The target is the ribonuclease P protein component from Betaproteobacteria.

Target sequence: MRTVRLTKPAQFEAVLAGGRRTGSRCFLARALPNAGAGPRLGLIVGKKVAPRAVDRNRVRRLVRIVHRQLAVELDALDVVVQLRDSPRSRDNAALFKELQELLRGLLTSGGT

Starting nanobody, numbered sequentially along the chain: QVQLVETGGGLVQAGGSLRLSCVASGGTSGIYTIGWFRQAPGKERDFVAGINLRVGTTYYQDSVKGRFTISRDNAKNTVYLQMNSLKPEDTAVYYCKAIYYDSSTRYVFAKVWGRGTLVTVSS

Backbone model:
Amino acid sequence: MRTVRLTKPAQFEAVLAGGRRTGSRCFLARALPNAGAGPRLGLIVGKKVAPRAVDRNRVRRLVRIVHRQLAVELDALDVVVQLRDSPRSRDNAALFKELQELLRGLLTSGGT
Amino acid sequence: QVQLVETGGGLVQAGGSLRLSCVASGGTSGIYTIGWFRQAPGKERDFVAGINLRVGTTYYQDSVKGRFTISRDNAKNTVYLQMNSLKPEDTAVYYCKAIYYDSSTRYVFAKVWGRGTLVTVSS
Repeated sequence: MRTVRLTKPAQFEAVLAGGRRTGSRCFLARALPNAGAGPRLGLIVGKKVAPRAVDRNRVRRLVRIVHRQLAVELDALDVVVQLRDSPRSRDNAALFKELQELLRGLLTSGGT
Repeated sequence: QVQLVETGGGLVQAGGSLRLSCVASGGTSGIYTIGWFRQAPGKERDFVAGINLRVGTTYYQDSVKGRFTISRDNAKNTVYLQMNSLKPEDTAVYYCKAIYYDSSTRYVFAKVWGRGTLVTVSS
């Protein structure tokens, strides 16, 4: 299943204002149903949290991979992932696992 | 627990209009969105239009913008698809889909489909 990027500010604002929220060490995520337009992903990866472009690109790549991996489970959701803390202390395997748990946490109420 | 029933399909000449209805029952207060999809013979089921019932935001596939309008009547738990300026390529089985909170399973984004209604547009 292919994913589509959120491109319009109003799409981001709707998800950020009304979406179901979950968090992890490095990330915040929100999800809002989009009525079946397919899984869509928005990224907020700011220079304040990750000043180096290589770090921002690493995060973006990992989020896109995990979102695509879970696309069936996240179908018909607009998901925004925001980097909230530096990723430099975590390797790719740790970030990948963190992102999987973060995105799966959007799908069930009350935890594990 | 949410159930959907589509009505309003039929045969119509090109340039004509139809209004489809998606009637929801069972736990309807938990529904976040209703979307319309269509499937032509031999093709995948494609998104057509949708509505977020909590905020009122509407979504349209580019090929139907300006011709189709999605709307709702909350008192009747019904979402409508007004289809104007119909073309032969709009011929398909039309399905509605809901995304809802399922309190019994605690799935936050449960999904359900209706059984479909056939729209045939003749040239």

All structures, and all verdicts on whether a mutation strengthened, weakened or maintained binding, came from computation rather than measurement.

The first mutant, G35E/G50R, changed glycines in the binder's CDR1 and CDR2, both of which grazed target A35. Its predicted affinity was far lower, and the starting design remained the baseline. No reliable pose emerged. Large, charged side chains probably could not fit where the target's loop approached the binder so closely.

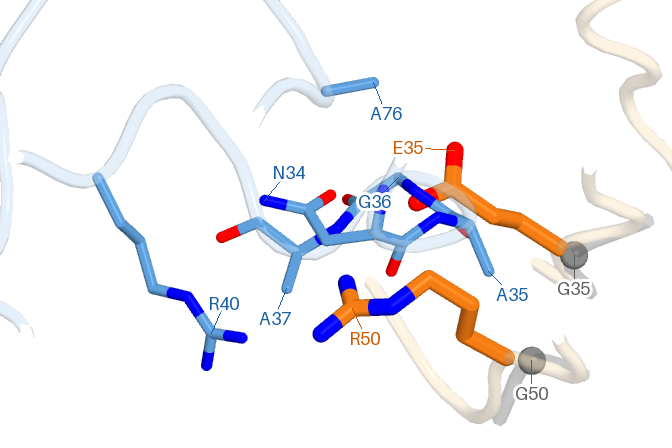
G35E/G50R is overlaid on the earlier pose near target N34–A37, with old side chains gray, new ones orange and target residues blue. Dashes in these pictures mark polar contacts in a single prediction; the description keeps to bonds found in a majority of the models.

T105S/R106Y altered CDR3, where T105 had no steady contact and R106 hydrogen-bonded to the backbone of target S109. The pair was computed to be favorable and became the baseline. Y106 kept the backbone-to-backbone bond and added packing on target T108, while S105 also bonded to S109. Elsewhere, binder N52 gained a hydrogen bond to the backbone of target P33. A closer fit to the target's tail may explain the gain, though neither mutation was tested alone.

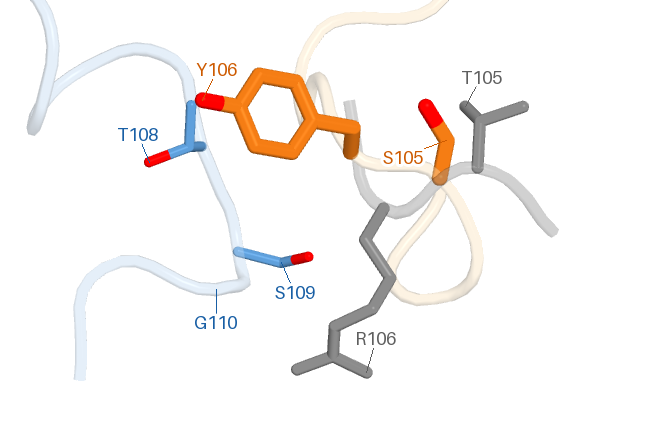
T105S/R106Y is shown beside target T108, S109 and G110.

In CDR1, T33L/I34L replaced a threonine packed against target P33 and A35 and an isoleucine that only brushed A35. The mutant came out far behind in the prediction, with no dependable pose. Leucine may have crowded the target's loop at position 33 or disturbed the binder's core at 34.

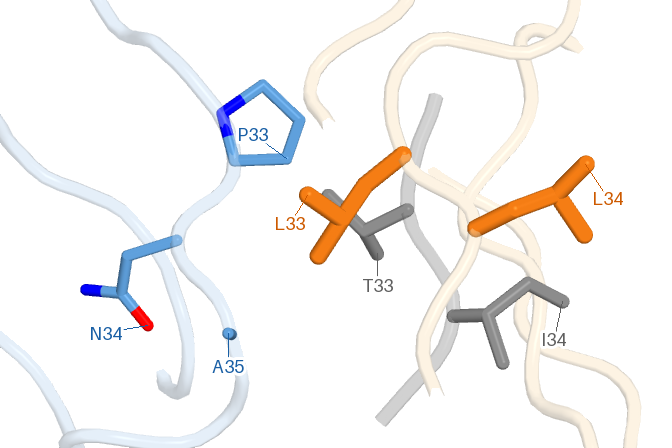
T33L/I34L is shown with target P33, N34 and A35.

I51V/Y59F modified CDR2, where I51 had marginal contact with target A35 and Y59 lay against target N34 and A37. The predicted effect was strongly negative. V51 remained peripheral, while F59 packed on N34 and A35, and binder F47 lost its contact with A37. The tyrosine hydroxyl may have helped seat the loop, but these small shifts did not clearly explain so large a drop.

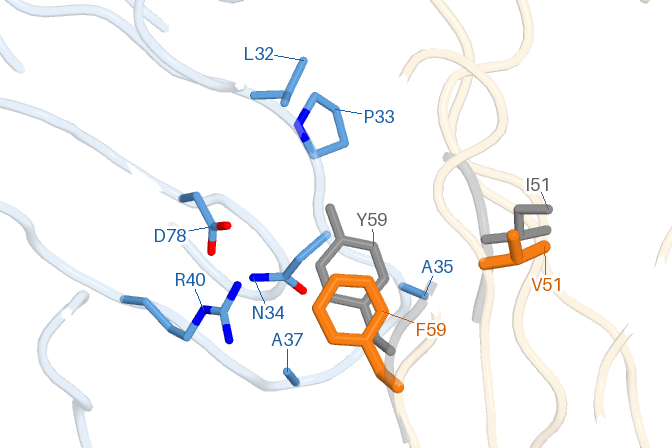
I51V/Y59F is shown near target L32–A35, A37 and R40.

I51R/I99M paired another substitution of I51, at the edge of target A35, with one in CDR3, where I99 rested on target P33. This mutant ranked higher and was carried forward. R51 still only skimmed A35, and M99 packed on P33 as before. Flexible methionine might have fitted the proline ring better, but the contacts offered no clear explanation.

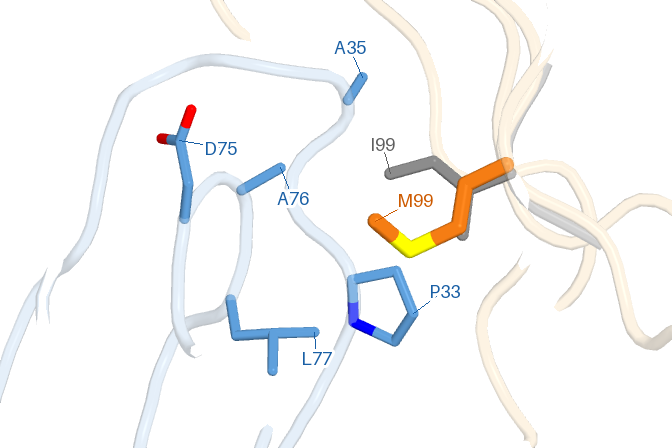
I99M is shown among target P33, A35 and D75–L77.

Y106R/F109L changed two aromatic CDR3 residues. Y106 had packed on target T108 and paired with the S109 backbone, and F109 had covered a patch formed by target R20, P33, L77 and L107. Predicted affinity was lower, so both were retained. R106 made only glancing contacts, and L109 reached P33 alone. The likely cost was leaving a largely nonpolar patch exposed while also loosening the hold on the tail.

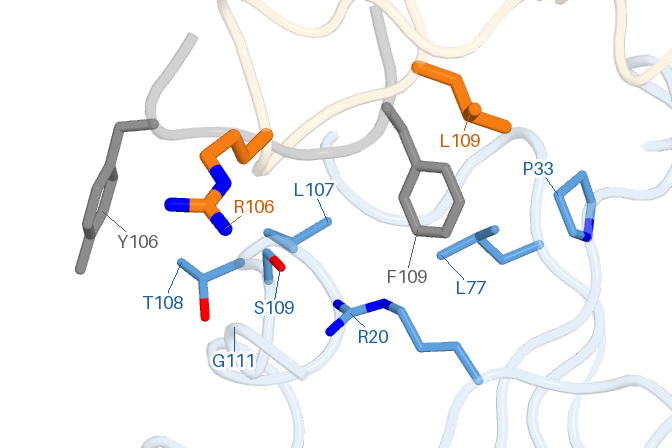
Y106R/F109L is shown with target R20, P33, L77 and L107–S109.

R51L/Y107G replaced R51, which hardly met target A35, and Y107, which lay on target L107 and T108. The combination was computed to be highly unfavorable. L51 stayed marginal and G107 made little contact, while the neighboring Y106 lost both its packing and its backbone bond. Glycine probably removed useful surface and made this stretch of CDR3 too flexible.

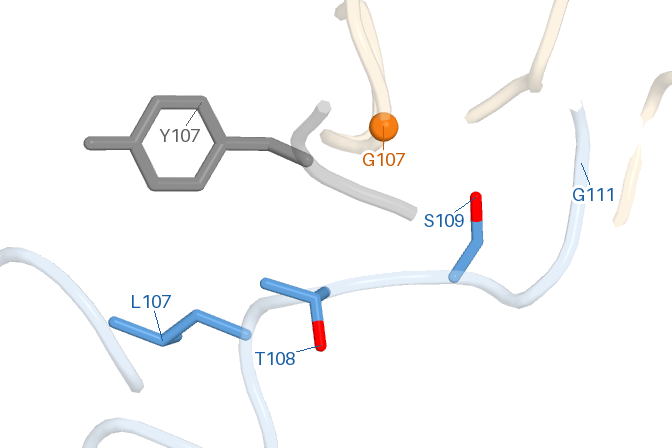
Y107G is shown beside target L107, T108, S109 and G111.

N52H/Y107A exchanged the asparagine bonded to the backbone of target P33, along with the same tyrosine on target L107 and T108. It ranked far lower than the baseline. H52 packed on target L32 and P33 without the hydrogen bond, and A107 scarcely reached L107. Either loss could have mattered, since alanine, like glycine, offered little to replace the tyrosine's contacts.

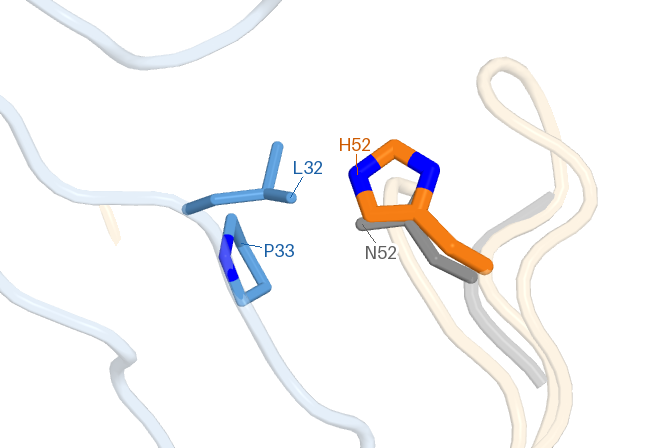
N52H is shown next to target L32 and P33.

Y59S/V108S/F109L reduced three binder side chains. Y59 had contacted target N34, A37 and R40, and F109 had covered the patch around target L77. V108 had packed on target R20 and L107–S109, with a backbone bond to L107. The predicted effect was severely negative, and no convincing pose was found. Removing nonpolar surface from both CDR2 and CDR3 likely left too little to anchor the binder.

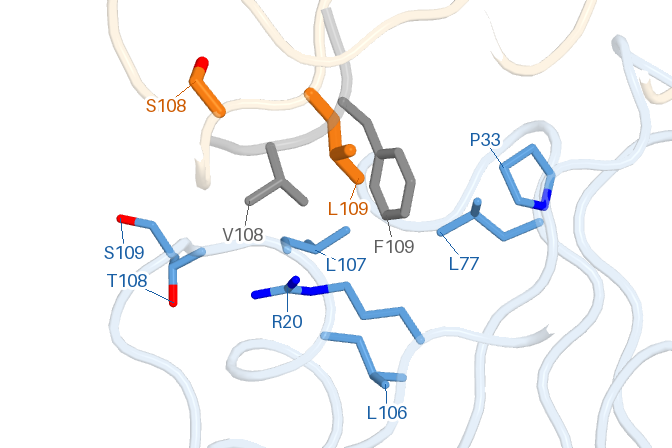
V108S/F109L is overlaid on the earlier pose near target R20, P33, L77 and L106–S109.

I34F/T57W/Y106N touched all three CDRs. I34 and T57 had only light contact with target A35 and A14, respectively, while Y106 held target T108 and S109. The mutant fell well behind in the prediction. F34 stayed marginal, W57 packed on target Q11 and A14, and N106 hydrogen-bonded to S109 but gave up the T108 packing. Binder F47 also lost contact with target A35 and A37. The new contacts apparently did not make up for the lost packing, or for possible crowding of the binder's core by F34.

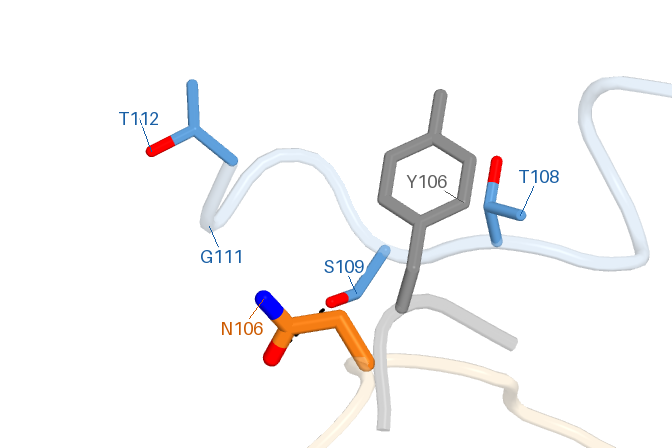
Y106N is shown with target T108, S109, G111 and T112.

Y106M/Y107T/F109I replaced three CDR3 aromatics: Y106 on target T108 and S109, Y107 on target L107 and T108, and F109 on target R20, P33, L77 and L107. Predicted affinity was higher, and this became the baseline. The pose shifted. M106 now covered target R20, A31, P33 and L77 and paired with the backbone of target L106, at the end of a helix. T107 hydrogen-bonded to the backbone of target L107, and binder Y59 to that of P33, while I109 had no steady contact. Methionine seemed to have taken over the phenylalanine's role, which would explain why losing F109 was tolerated here but not in the earlier mutants.

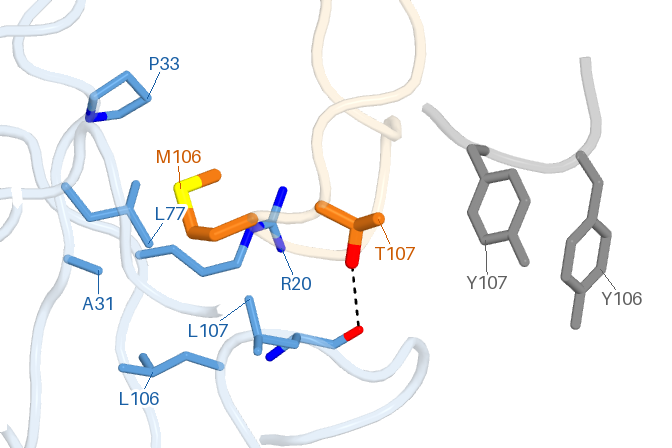
Y106M/Y107T is shown against target R20, A31, P33, L77, L106 and L107.

S105T/M106P altered this rearranged segment, where S105 packed on target L107 and T108 and M106 filled the patch. The result was computed to be very unfavorable. The pose moved again, neither new residue kept a steady contact, and binder T107 lost its hydrogen bond. Proline lacks both a backbone NH and methionine's reach, so it plausibly disrupted backbone pairing and packing together.

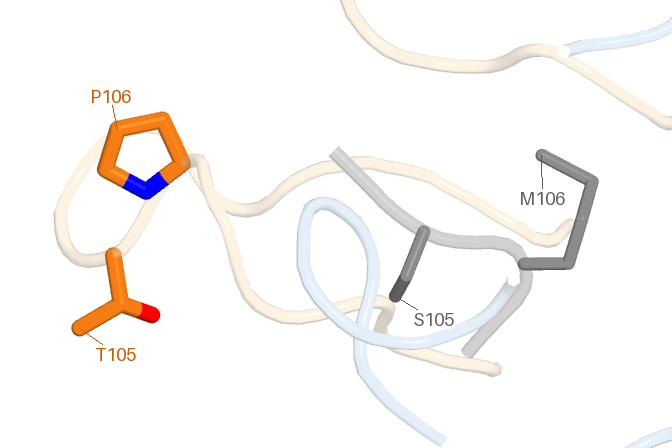
S105T/M106P is shown with no target residue near enough to be drawn.

Y32F/G35Y returned to CDR1, where Y32 rested on target P33 and G35 lay just within reach of target A35. This mutant ranked much lower and yielded no trustworthy pose. As with glutamate earlier, a bulky residue at 35 probably blocked the target's loop, although the missing hydroxyl at 32 could have contributed.

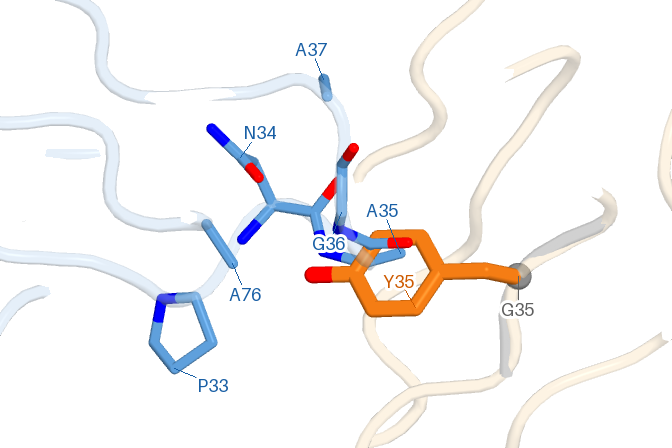
G35Y is overlaid on the earlier pose near target P33–A37 and A76.

In CDR3, Y101E/S104T replaced a tyrosine packed on target P33 and a serine that brushed target R20 and T108–G110. Predicted affinity dropped sharply. The pose shifted, leaving both new residues without steady contacts, and binder Y59 lost its bond to P33. A charged carboxylate was likely a poor substitute for an aromatic ring against proline.

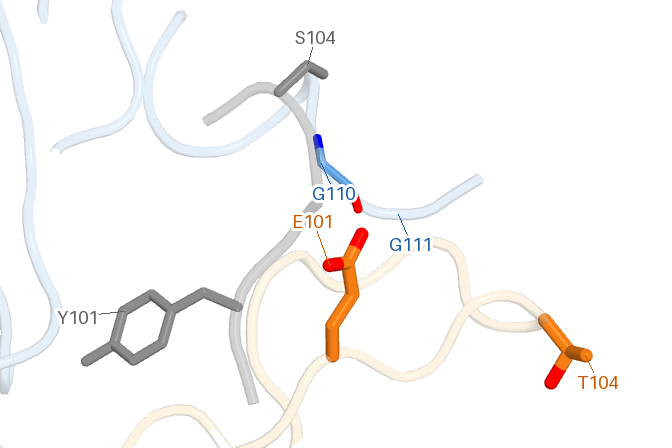
Y101E/S104T is shown with target G110 and G111.

I34G/V55A/S105E changed I34, at the fringe of target A35, V55, which packed on target L32, and S105, which sat against target L107 and T108. The predicted effect was heavily negative, with no credible pose. Glycine may have left a cavity in the binder's core, alanine offered less packing, and glutamate brought charge to a close contact, but their contributions could not be separated.

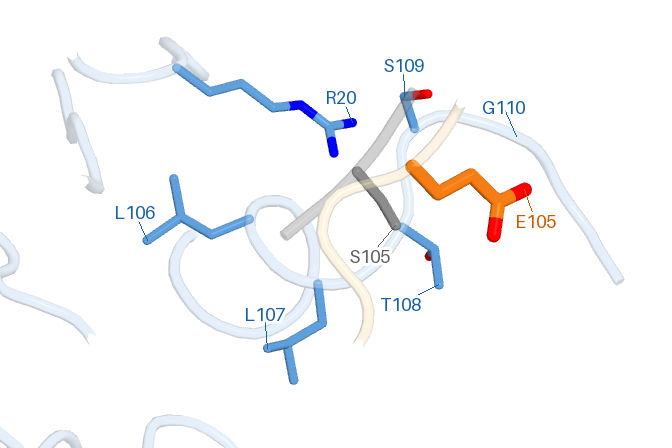
S105E is shown near target R20 and L106–G110.

G35E/N52R substituted the glycine beside target A35 and the asparagine bonded to the backbone of target P33. It came out far behind in the prediction, and its pose could not be established. Glutamate probably crowded the loop again, and arginine may have been too long to reproduce the asparagine's hydrogen bond.

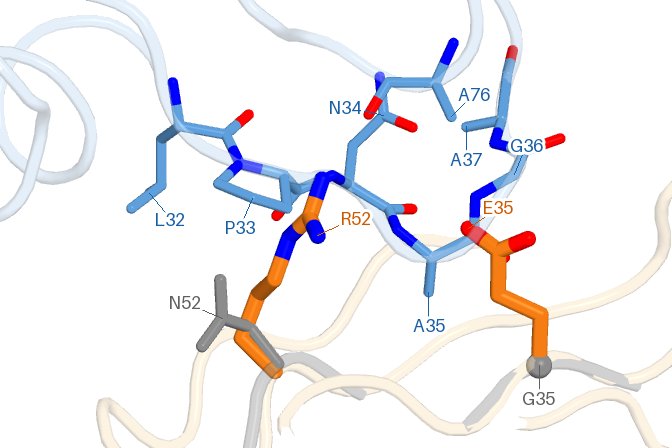
G35E/N52R is overlaid on the earlier pose near target L32–A37 and A76.

The best design overall was the Y106M/Y107T/F109I mutant, carrying I51R/I99M/T105S/R106M/Y107T/F109I relative to the start. It ranked far higher than the starting nanobody in the prediction, and its interface was modelled with confidence.

Final sequence: QVQLVETGGGLVQAGGSLRLSCVASGGTSGIYTIGWFRQAPGKERDFVAGRNLRVGTTYYQDSVKGRFTISRDNAKNTVYLQMNSLKPEDTAVYYCKAMYYDSSSMTVIAKVWGRGTLVTVSS

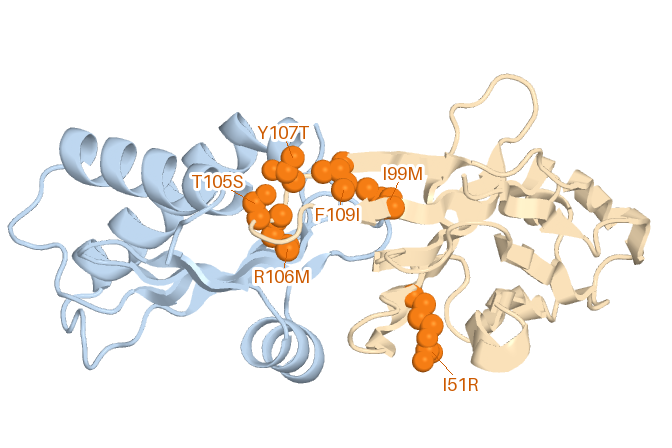
The final complex is shown with the target pale blue, the binder pale orange and the side chains that differ from the start as orange spheres.

The predictions favored a binder that enclosed the target's P33–A37 segment. Aromatic binder residues Y32 and Y101 packed on P33, along with the compact T33, while framework F37 and F47 met target G36. Binder N52 and Y59 supplied hydrogen bonds to the P33 backbone, and the nonpolar V55 and M99 covered target L32 and A76. The predictions also favored a sizeable hydrophobic side chain on the patch around target R20, P33 and L77, supplied first by F109 and then by M106. Beside it, a small S105 and backbone bonds from M106 and T107 held the end of the target's helix.

The changes to avoid, judging mostly from combined mutations, were bulk at binder positions 35 and 50, replacement of I34, N52 or Y59, and acidic residues at 101 or 105. Also disfavored were proline or polar residues at 106, glycine or alanine at 107, and any removal of the patch's hydrophobic cover without another side chain to take its place.